# Mutating a minibinder against a secretion system C-terminal sorting domain

The target is a secretion system C-terminal sorting domain-containing protein from the Bacteroidota/Chlorobiota group.

Target sequence: MEIPNECSLSQNYPNPFNPVTKIKFSIPLSRGVGAEGGRGVLTQLSIYDALGKEITVLINQQLHPGTYEADWDASAYPSGVYYYKLEVSPSTGSGRGFTETKKMVLIK

Starting minibinder, 91 residues: SEELAKLLKEEVEKFAKEVEESMDVEFKHMKAVYLVIVRPKDNPGMAALVIYDDGSVELFGTENLSEKDRKDLEKLAKKLKKIAKKYLEEQ

This is the structural model for those sequences.
Amino acid sequence: MEIPNECSLSQNYPNPFNPVTKIKFSIPLSRGVGAEGGRGVLTQLSIYDALGKEITVLINQQLHPGTYEADWDASAYPSGVYYYKLEVSPSTGSGRGFTETKKMVLIK
Amino acid sequence: SEELAKLLKEEVEKFAKEVEESMDVEFKHMKAVYLVIVRPKDNPGMAALVIYDDGSVELFGTENLSEKDRKDLEKLAKKLKKIAKKYLEEQ
Repeated sequence: MEIPNECSLSQNYPNPFNPVTKIKFSIPLSRGVGAEGGRGVLTQLSIYDALGKEITVLINQQLHPGTYEADWDASAYPSGVYYYKLEVSPSTGSGRGFTETKKMVLIK
Repeated sequence: SEELAKLLKEEVEKFAKEVEESMDVEFKHMKAVYLVIVRPKDNPGMAALVIYDDGSVELFGTENLSEKDRKDLEKLAKKLKKIAKKYLEEQ
């Protein structure tokens, strides 16, 4: 059991990929109250095309601290550059949340 | 733009002939990017060279290439970057 020290968004692998890739990310205990009395912290992992249009949302839910992995199956999309963005809400409303964007290359 | 795509494609096609014994090379003009797809013939890996609308260039997956193939692709990247920058300066 591993509890991360900070939010992170990993580079997808494989990259380039065809047509499935994995995206790993972490939510630290400091981002919110753990399972005790809380519902976790609102987390969204979204995919965008090269023009910045959101094309799908892989994660949109309350998550407890931990390490997570999402798969993206891009079979329906053309070869190209895509972006993925992790957004983690602030735990108490006084700070900024975490946001990070990375890019990945689909080759079919 | 279609004119820039034509200039880049011409250079990529020359490259493709020069490296045809070692790599399969494909050029695609996509939304907001120009994509050069490279598949080495001696393994199932993939690499890509991406040219962005601002003329910048990035390489992906070069760990799948031999040192020679990687250096050849890097030379292409430099040529394509020059072509794109010159085109943009002339607009």

Every structure and every effect on binding below is a computational prediction, not a measurement.

## Candidate 1: F60D

The F60D variant is expected to bind far more weakly than the starting design, which remains the baseline (the best design so far). Binder F60, on strand 4, lies against target P16 and V105. With aspartate there, the binder cannot be placed reliably on the target. The likely reason is that a short, charged side chain is a poor substitute for a ring covering nonpolar surface.

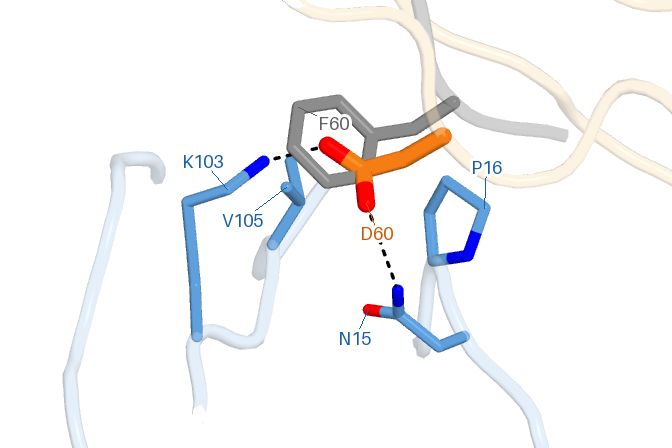
F60D beside target N15, P16, K103 and V105, with the old side chain in gray, the new one in orange and target residues in blue. The close-ups each come from a single predicted structure, whose polar contacts are dashed; the text goes by what most predictions agree on, which may be fewer bonds.

## Candidate 2: I37F+E58D

Once I37F+E58D is made, the predicted interaction is weakened, and the pair is dropped. In the baseline, binder I37 on strand 2 meets target I107, while E58 on strand 4 forms a salt bridge with target K103. The variant's placement is uncertain. Phenylalanine may crowd I107, or the shorter aspartate may struggle to reach the lysine, but the two effects cannot be separated.

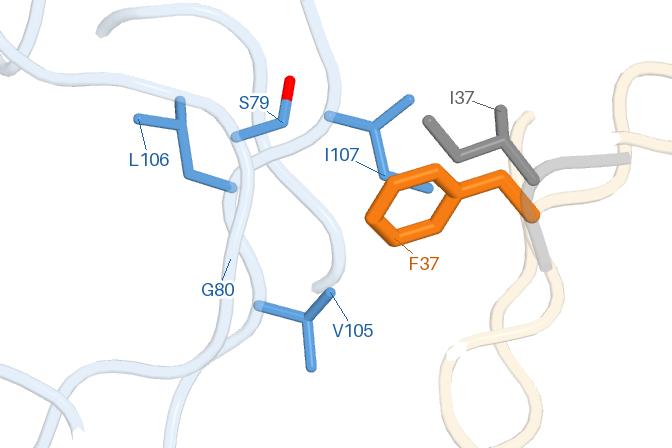
I37F among target S79, G80, V105, L106 and I107.

## Candidate 3: A32I+A48I

In our computational screen, A32I+A48I is predicted to weaken binding sharply, so the baseline stands. Binder A32, in a loop, grazes target A50 and L51, and A48 on strand 3 just reaches target P16, V105 and I107. Such light contact might suggest room for more hydrophobic bulk, yet no dependable complex emerges. Perhaps at least one site is too tight for a branched side chain.

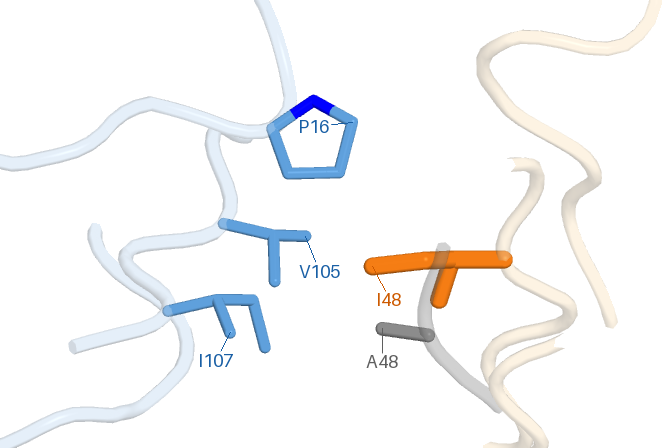
A48I with target P16, V105 and I107.

## Candidate 4: A48S+F60I+E63S

The A48S+F60I+E63S variant is expected to show much weaker binding than the baseline and is discarded. The binder gains a hydroxyl at position 48, near nonpolar target P16, V105 and I107, and gives up the F60 ring over the same patch. Its loop residue E63 only brushes target N15 to begin with. Without a trustworthy bound structure, poorer coverage of that patch is just a plausible explanation.

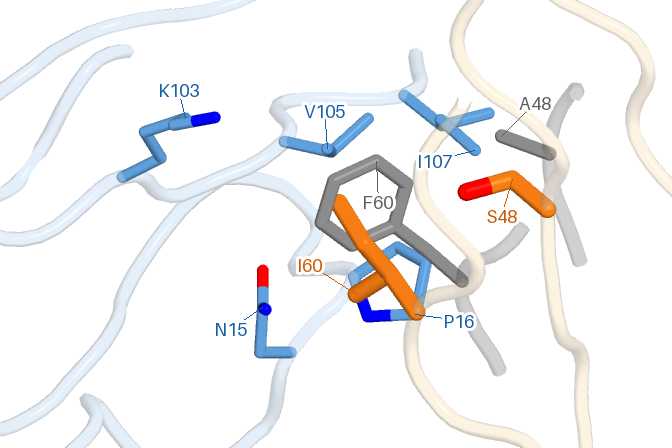
F60I and A48S near target N15, P16, K103, V105 and I107.

## Candidate 5: I37L+R39E

With I37L+R39E in place, the modelled interaction is severely undermined, and neither mutation is kept. Both sit on binder strand 2, where I37 rests on target I107 and R39 skims target I107 and K108. The variant has no well-defined binding mode. Leucine preserves hydrophobicity but moves the branch point, while glutamate reverses a charge, so shape, electrostatics or both could be responsible.

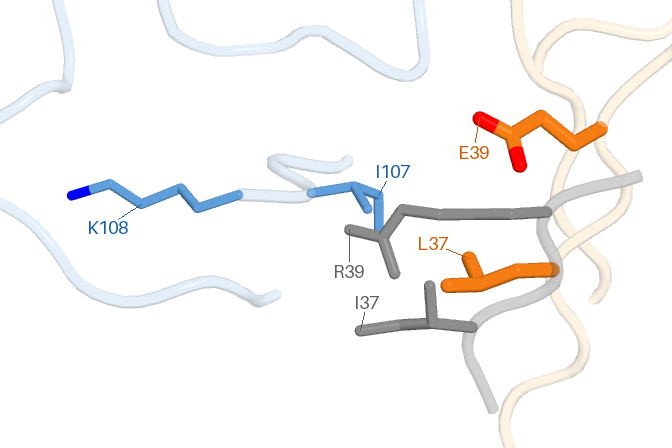
I37L and R39E next to target I107 and K108.

## Candidate 6: K31M+A48S

The screen predicts that K31M+A48S greatly weakens binding, leaving the baseline as it is. Binder loop residue K31 forms a salt bridge with target D49 and leans on target L51. Methionine could mimic the lysine's nonpolar stem but cannot supply its charge. The variant's position is unresolved, however, and A48S again puts a polar group by a nonpolar patch, so the salt bridge cannot be singled out.

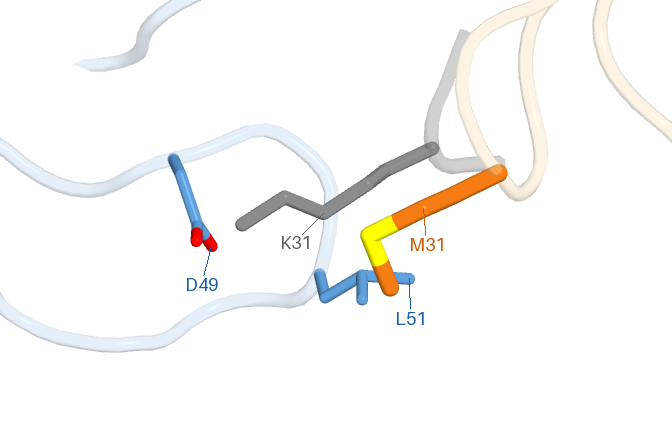
K31M with target D49 and L51, the variant overlaid on the baseline's pose.

## Candidate 7: R39E+A47N

The R39E+A47N variant is expected to bind much less well than the baseline and is set aside. Binder R39 makes only glancing contact with target I107 and K108, as does A47, on strand 3, with target P16 and I107. Those marginal contacts do not explain why a convincing complex no longer forms. An acid near target K108 looks attractive on paper, but neither pairing of R39E shows a benefit.

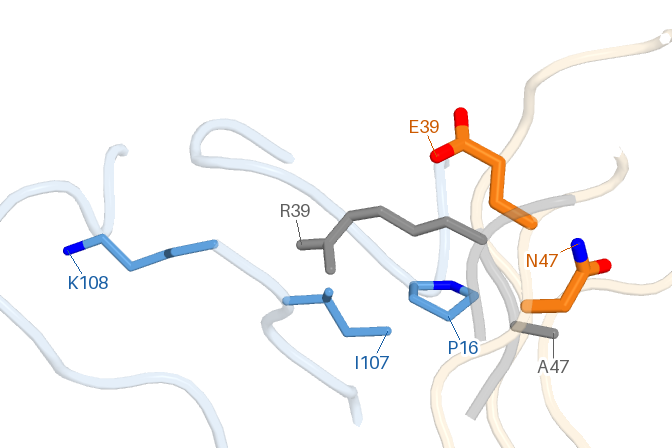
A47N and R39E alongside target P16, I107 and K108.

## Candidate 8: M46W

Once M46W is introduced, the computed interaction is far weaker, so the baseline keeps its methionine. Binder M46 reaches from a loop onto target F17 and I107. The tryptophan variant cannot be positioned with any certainty, and here a single mutation is responsible. Hydrophobicity alone is apparently not enough: the rigid, fused rings may not fit where flexible methionine does.

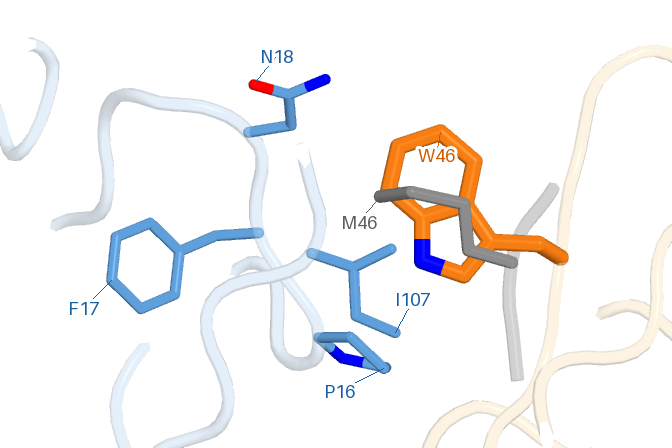
M46W beside target P16, F17, N18 and I107.

## Candidate 9: K28V+F60I+E63Y

In the screen, K28V+F60I+E63Y is predicted to reduce binding drastically, and it goes no further. Binder K28 on strand 1 and E63 in a loop only graze target S79 and N15, respectively, whereas F60 sits firmly on target P16 and V105. No reliable arrangement is found for the variant. Losing the ring is the natural suspect, although F60I is not tested alone.

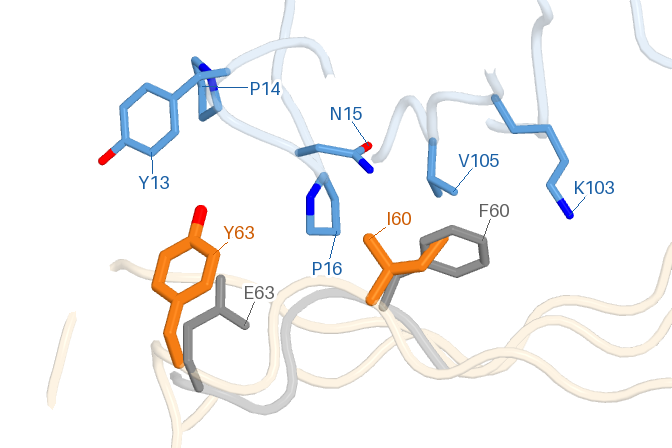
F60I and E63Y with target Y13, P14, N15, P16, K103 and V105.

## Candidate 10: K31R+E58I

The K31R+E58I variant is expected to fall far below the baseline in binding and is rejected. Both mutations alter salt bridge partners: binder K31 pairs with target D49, and binder E58 with target K103. Arginine retains the positive charge in a different shape, while isoleucine removes the negative charge altogether. Either could disturb the pairing, but the complex is too uncertain to say which.

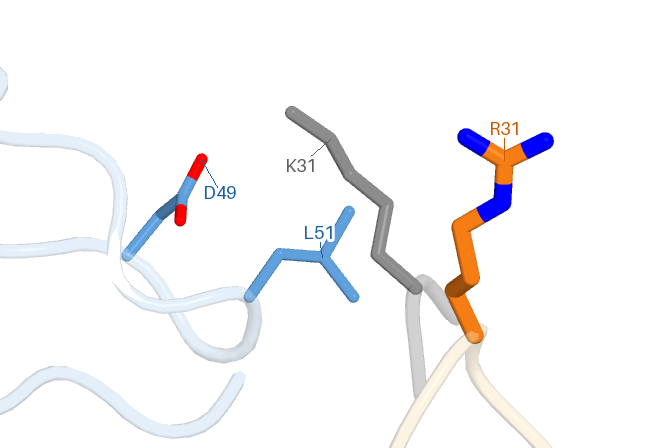
K31R next to target D49 and L51.

## Candidate 11: R39D+V50T+F60H

Once R39D+V50T+F60H is made, the predicted interaction is badly undermined, and the baseline holds. Binder V50 on strand 3 contacts target V81, F60 covers target P16 and V105, and R39 just reaches target I107 and K108. The variant finds no convincing placement. Threonine and histidine roughly preserve shape while adding polarity, which probably suits these nonpolar partners poorly, though the charge reversal at 39 may contribute.

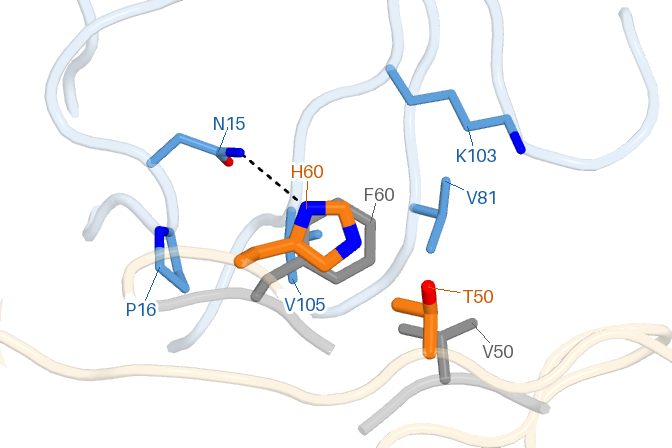
F60H and V50T near target N15, P16, V81, K103 and V105.

## Candidate 12: I37V+V57P

Our screen predicts that I37V+V57P strengthens binding, and this becomes the baseline. Binder V37 keeps the contact with target I107 despite being a carbon smaller. Position 57, on strand 4, has no persistent target contact as either valine or proline. Elsewhere, binder K28 gains a hydrogen bond to target S79. That suggests a small change in how the binder seats itself, which either mutation could cause.

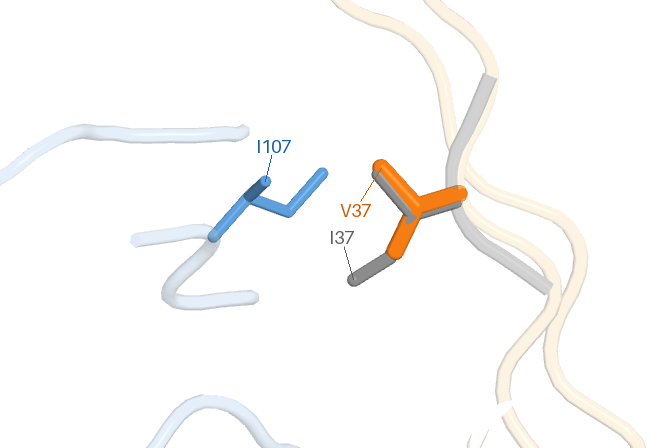
I37V beside target I107.

## Candidate 13: V33K+E58Q+F60R

The V33K+E58Q+F60R variant is expected to bind far more weakly than the new baseline and is dropped. Beforehand, binder V33 on strand 2 touches target V81, E58 pairs with target K103, and F60 lies against target P16, K103 and V105. Afterwards, the binding mode is unclear. Every mutation makes the binder more positive, so repulsion from K103 and charge on nonpolar surface are both plausible costs.

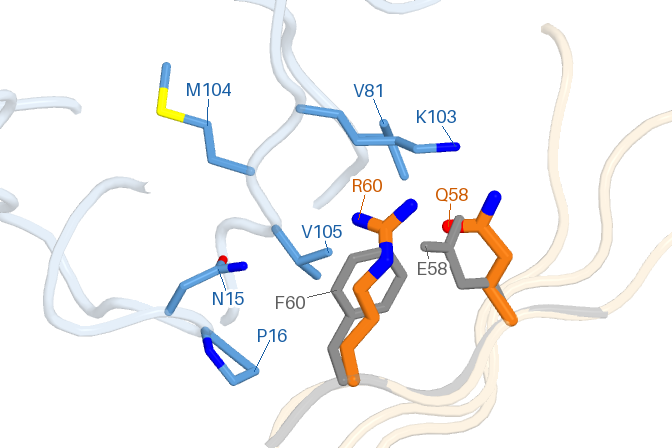
F60R and E58Q overlaid on the baseline's pose, with target N15, P16, V81, K103, M104 and V105.

## Candidate 14: V33Y

With V33Y made, the modelled interaction is strengthened, and the mutation joins the baseline. Where valine meets only target V81, binder Y33 spreads across target A50, G80 and V81 and hydrogen bonds to the V81 backbone. The binder loses the K28 hydrogen bond and the M30 contact with target S79. The ring's wider coverage and the new polar anchor appear to outweigh those losses.

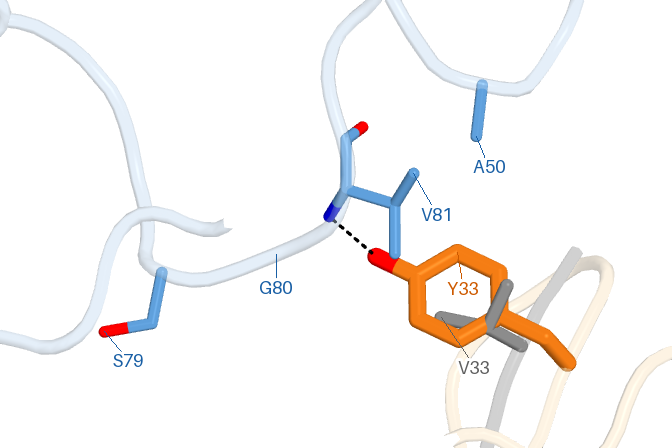
V33Y among target A50, S79, G80 and V81.

## Candidate 15: Y33I

In the screen, Y33I is predicted to weaken binding greatly, so tyrosine stays. Binder I33 still touches target G80 and V81, but loses target A50 and the backbone hydrogen bond. Binder M30 regains contact with target S79, while R39 loses a hydrogen bond to the backbone of target K108. Together with the valine result, this suggests that a branched aliphatic residue lacks the reach and hydrogen bonding this site favors.

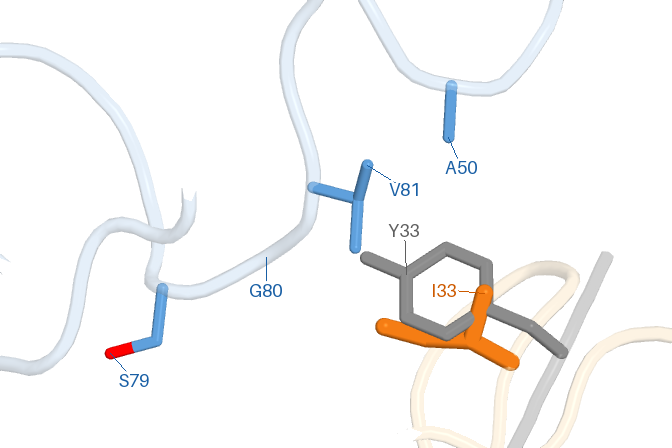
Y33I with target A50, S79, G80 and V81.

## Candidate 16: A47F+F60D

The A47F+F60D variant is expected to show much weaker binding than the baseline and is not kept. Binder D60 still contacts target P16 and V105 and even forms a salt bridge with target K103, while F47 merely brushes target I107. Binder A48 settles against target V105, but Y52 loses its hydrogen bond to target K103 and Y33 its contact with target G80. As F60D also fares badly alone, the added salt bridge probably cannot compensate for the missing ring.

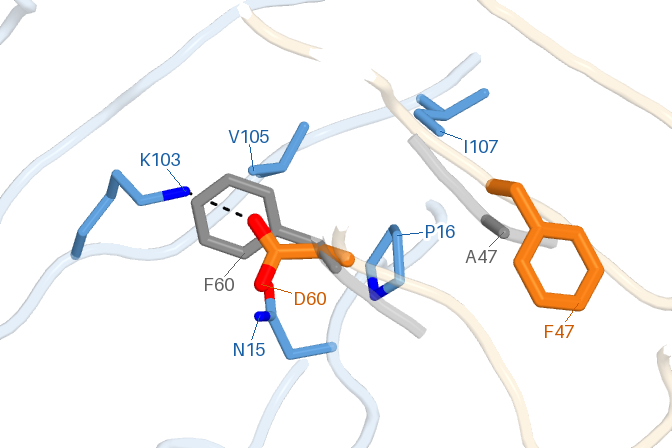
F60D and A47F near target N15, P16, K103, V105 and I107.

## Candidate 17: M30F+E58I+E63Q

Once M30F+E58I+E63Q is made, the computed interaction is heavily weakened, and the baseline is unchanged. Binder position 30, on strand 1, remains in faint contact with target S79 and G80, as does position 63 with target N15. The clear difference is at 58, where isoleucine rests against target K103 but cannot form glutamate's salt bridge. That is the likeliest cause, though it is not isolated.

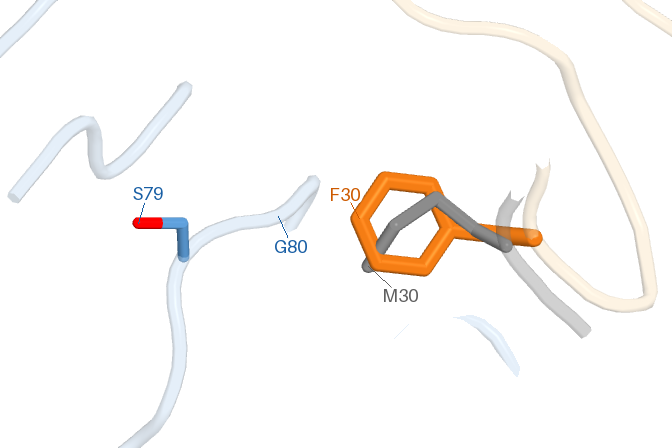
M30F beside target S79 and G80.

## Candidate 18: A32G+M46Y+K86E

Our screen predicts that A32G+M46Y+K86E strengthens binding, and all three mutations are carried forward. In the baseline, binder M46 contacts target P16, F17 and I107. Y46 keeps P16 and I107 and trades F17 for target N18, to which it also hydrogen bonds. Binder G32 gives up a faint contact with target L51, Y33 loses target G80, and position 86 on helix 2 has no lasting target contact either way. Tyrosine's smaller ring and hydroxyl may suit this partly polar site better than tryptophan does, but the gain belongs to the trio.

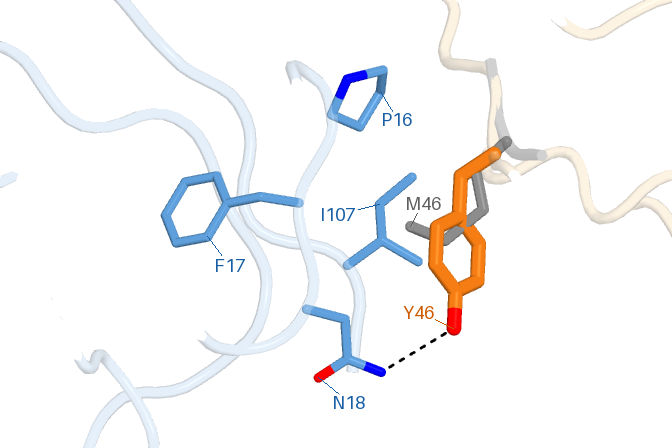
M46Y with target P16, F17, N18 and I107.

## The resulting design: A32G+V33Y+I37V+M46Y+V57P+K86E

Candidate 18 is the best overall, with a confidently modelled interface and far stronger predicted binding than the starting design.

Final sequence: SEELAKLLKEEVEKFAKEVEESMDVEFKHMKGYYLVVVRPKDNPGYAALVIYDDGSPELFGTENLSEKDRKDLEKLAKKLKKIAKEYLEEQ

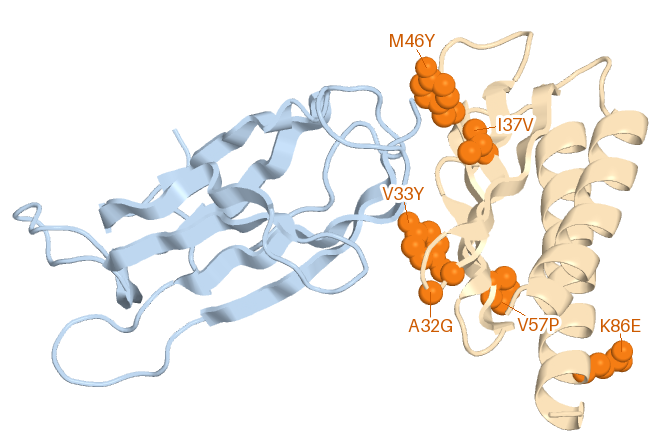
The whole final complex, with the target in pale blue, the binder in pale orange and side chains that differ from the start as orange spheres.

## What this target wants from a binder

The predictions favor a nonpolar strand face with polar anchors around it. Binder F60 covers target P16 and V105, V50 meets target V81, V37 meets target I107, and loop residue K31 leans on target L51. Phenylalanine is the preferred side chain at 60, since every candidate replacing it fares far worse, though only aspartate is tested alone. Compact aliphatic residues look suitable at 37 and 50.

Tyrosine is favored where a ring can both cover surface and hydrogen bond. The evidence is cleanest for binder Y33, at target A50 and V81, and less direct for Y46, at target P16, N18 and I107. The models also support keeping binder E58 and Y52 as polar partners for target K103, and R39 for the backbone of target K108.

On the binder, the predictions argue directly against aspartate at 60, tryptophan at 46, and valine or isoleucine in place of Y33. On the weaker evidence of combined mutations, they also discourage acids at 39, replacing E58, and larger or more polar residues at A47 and A48.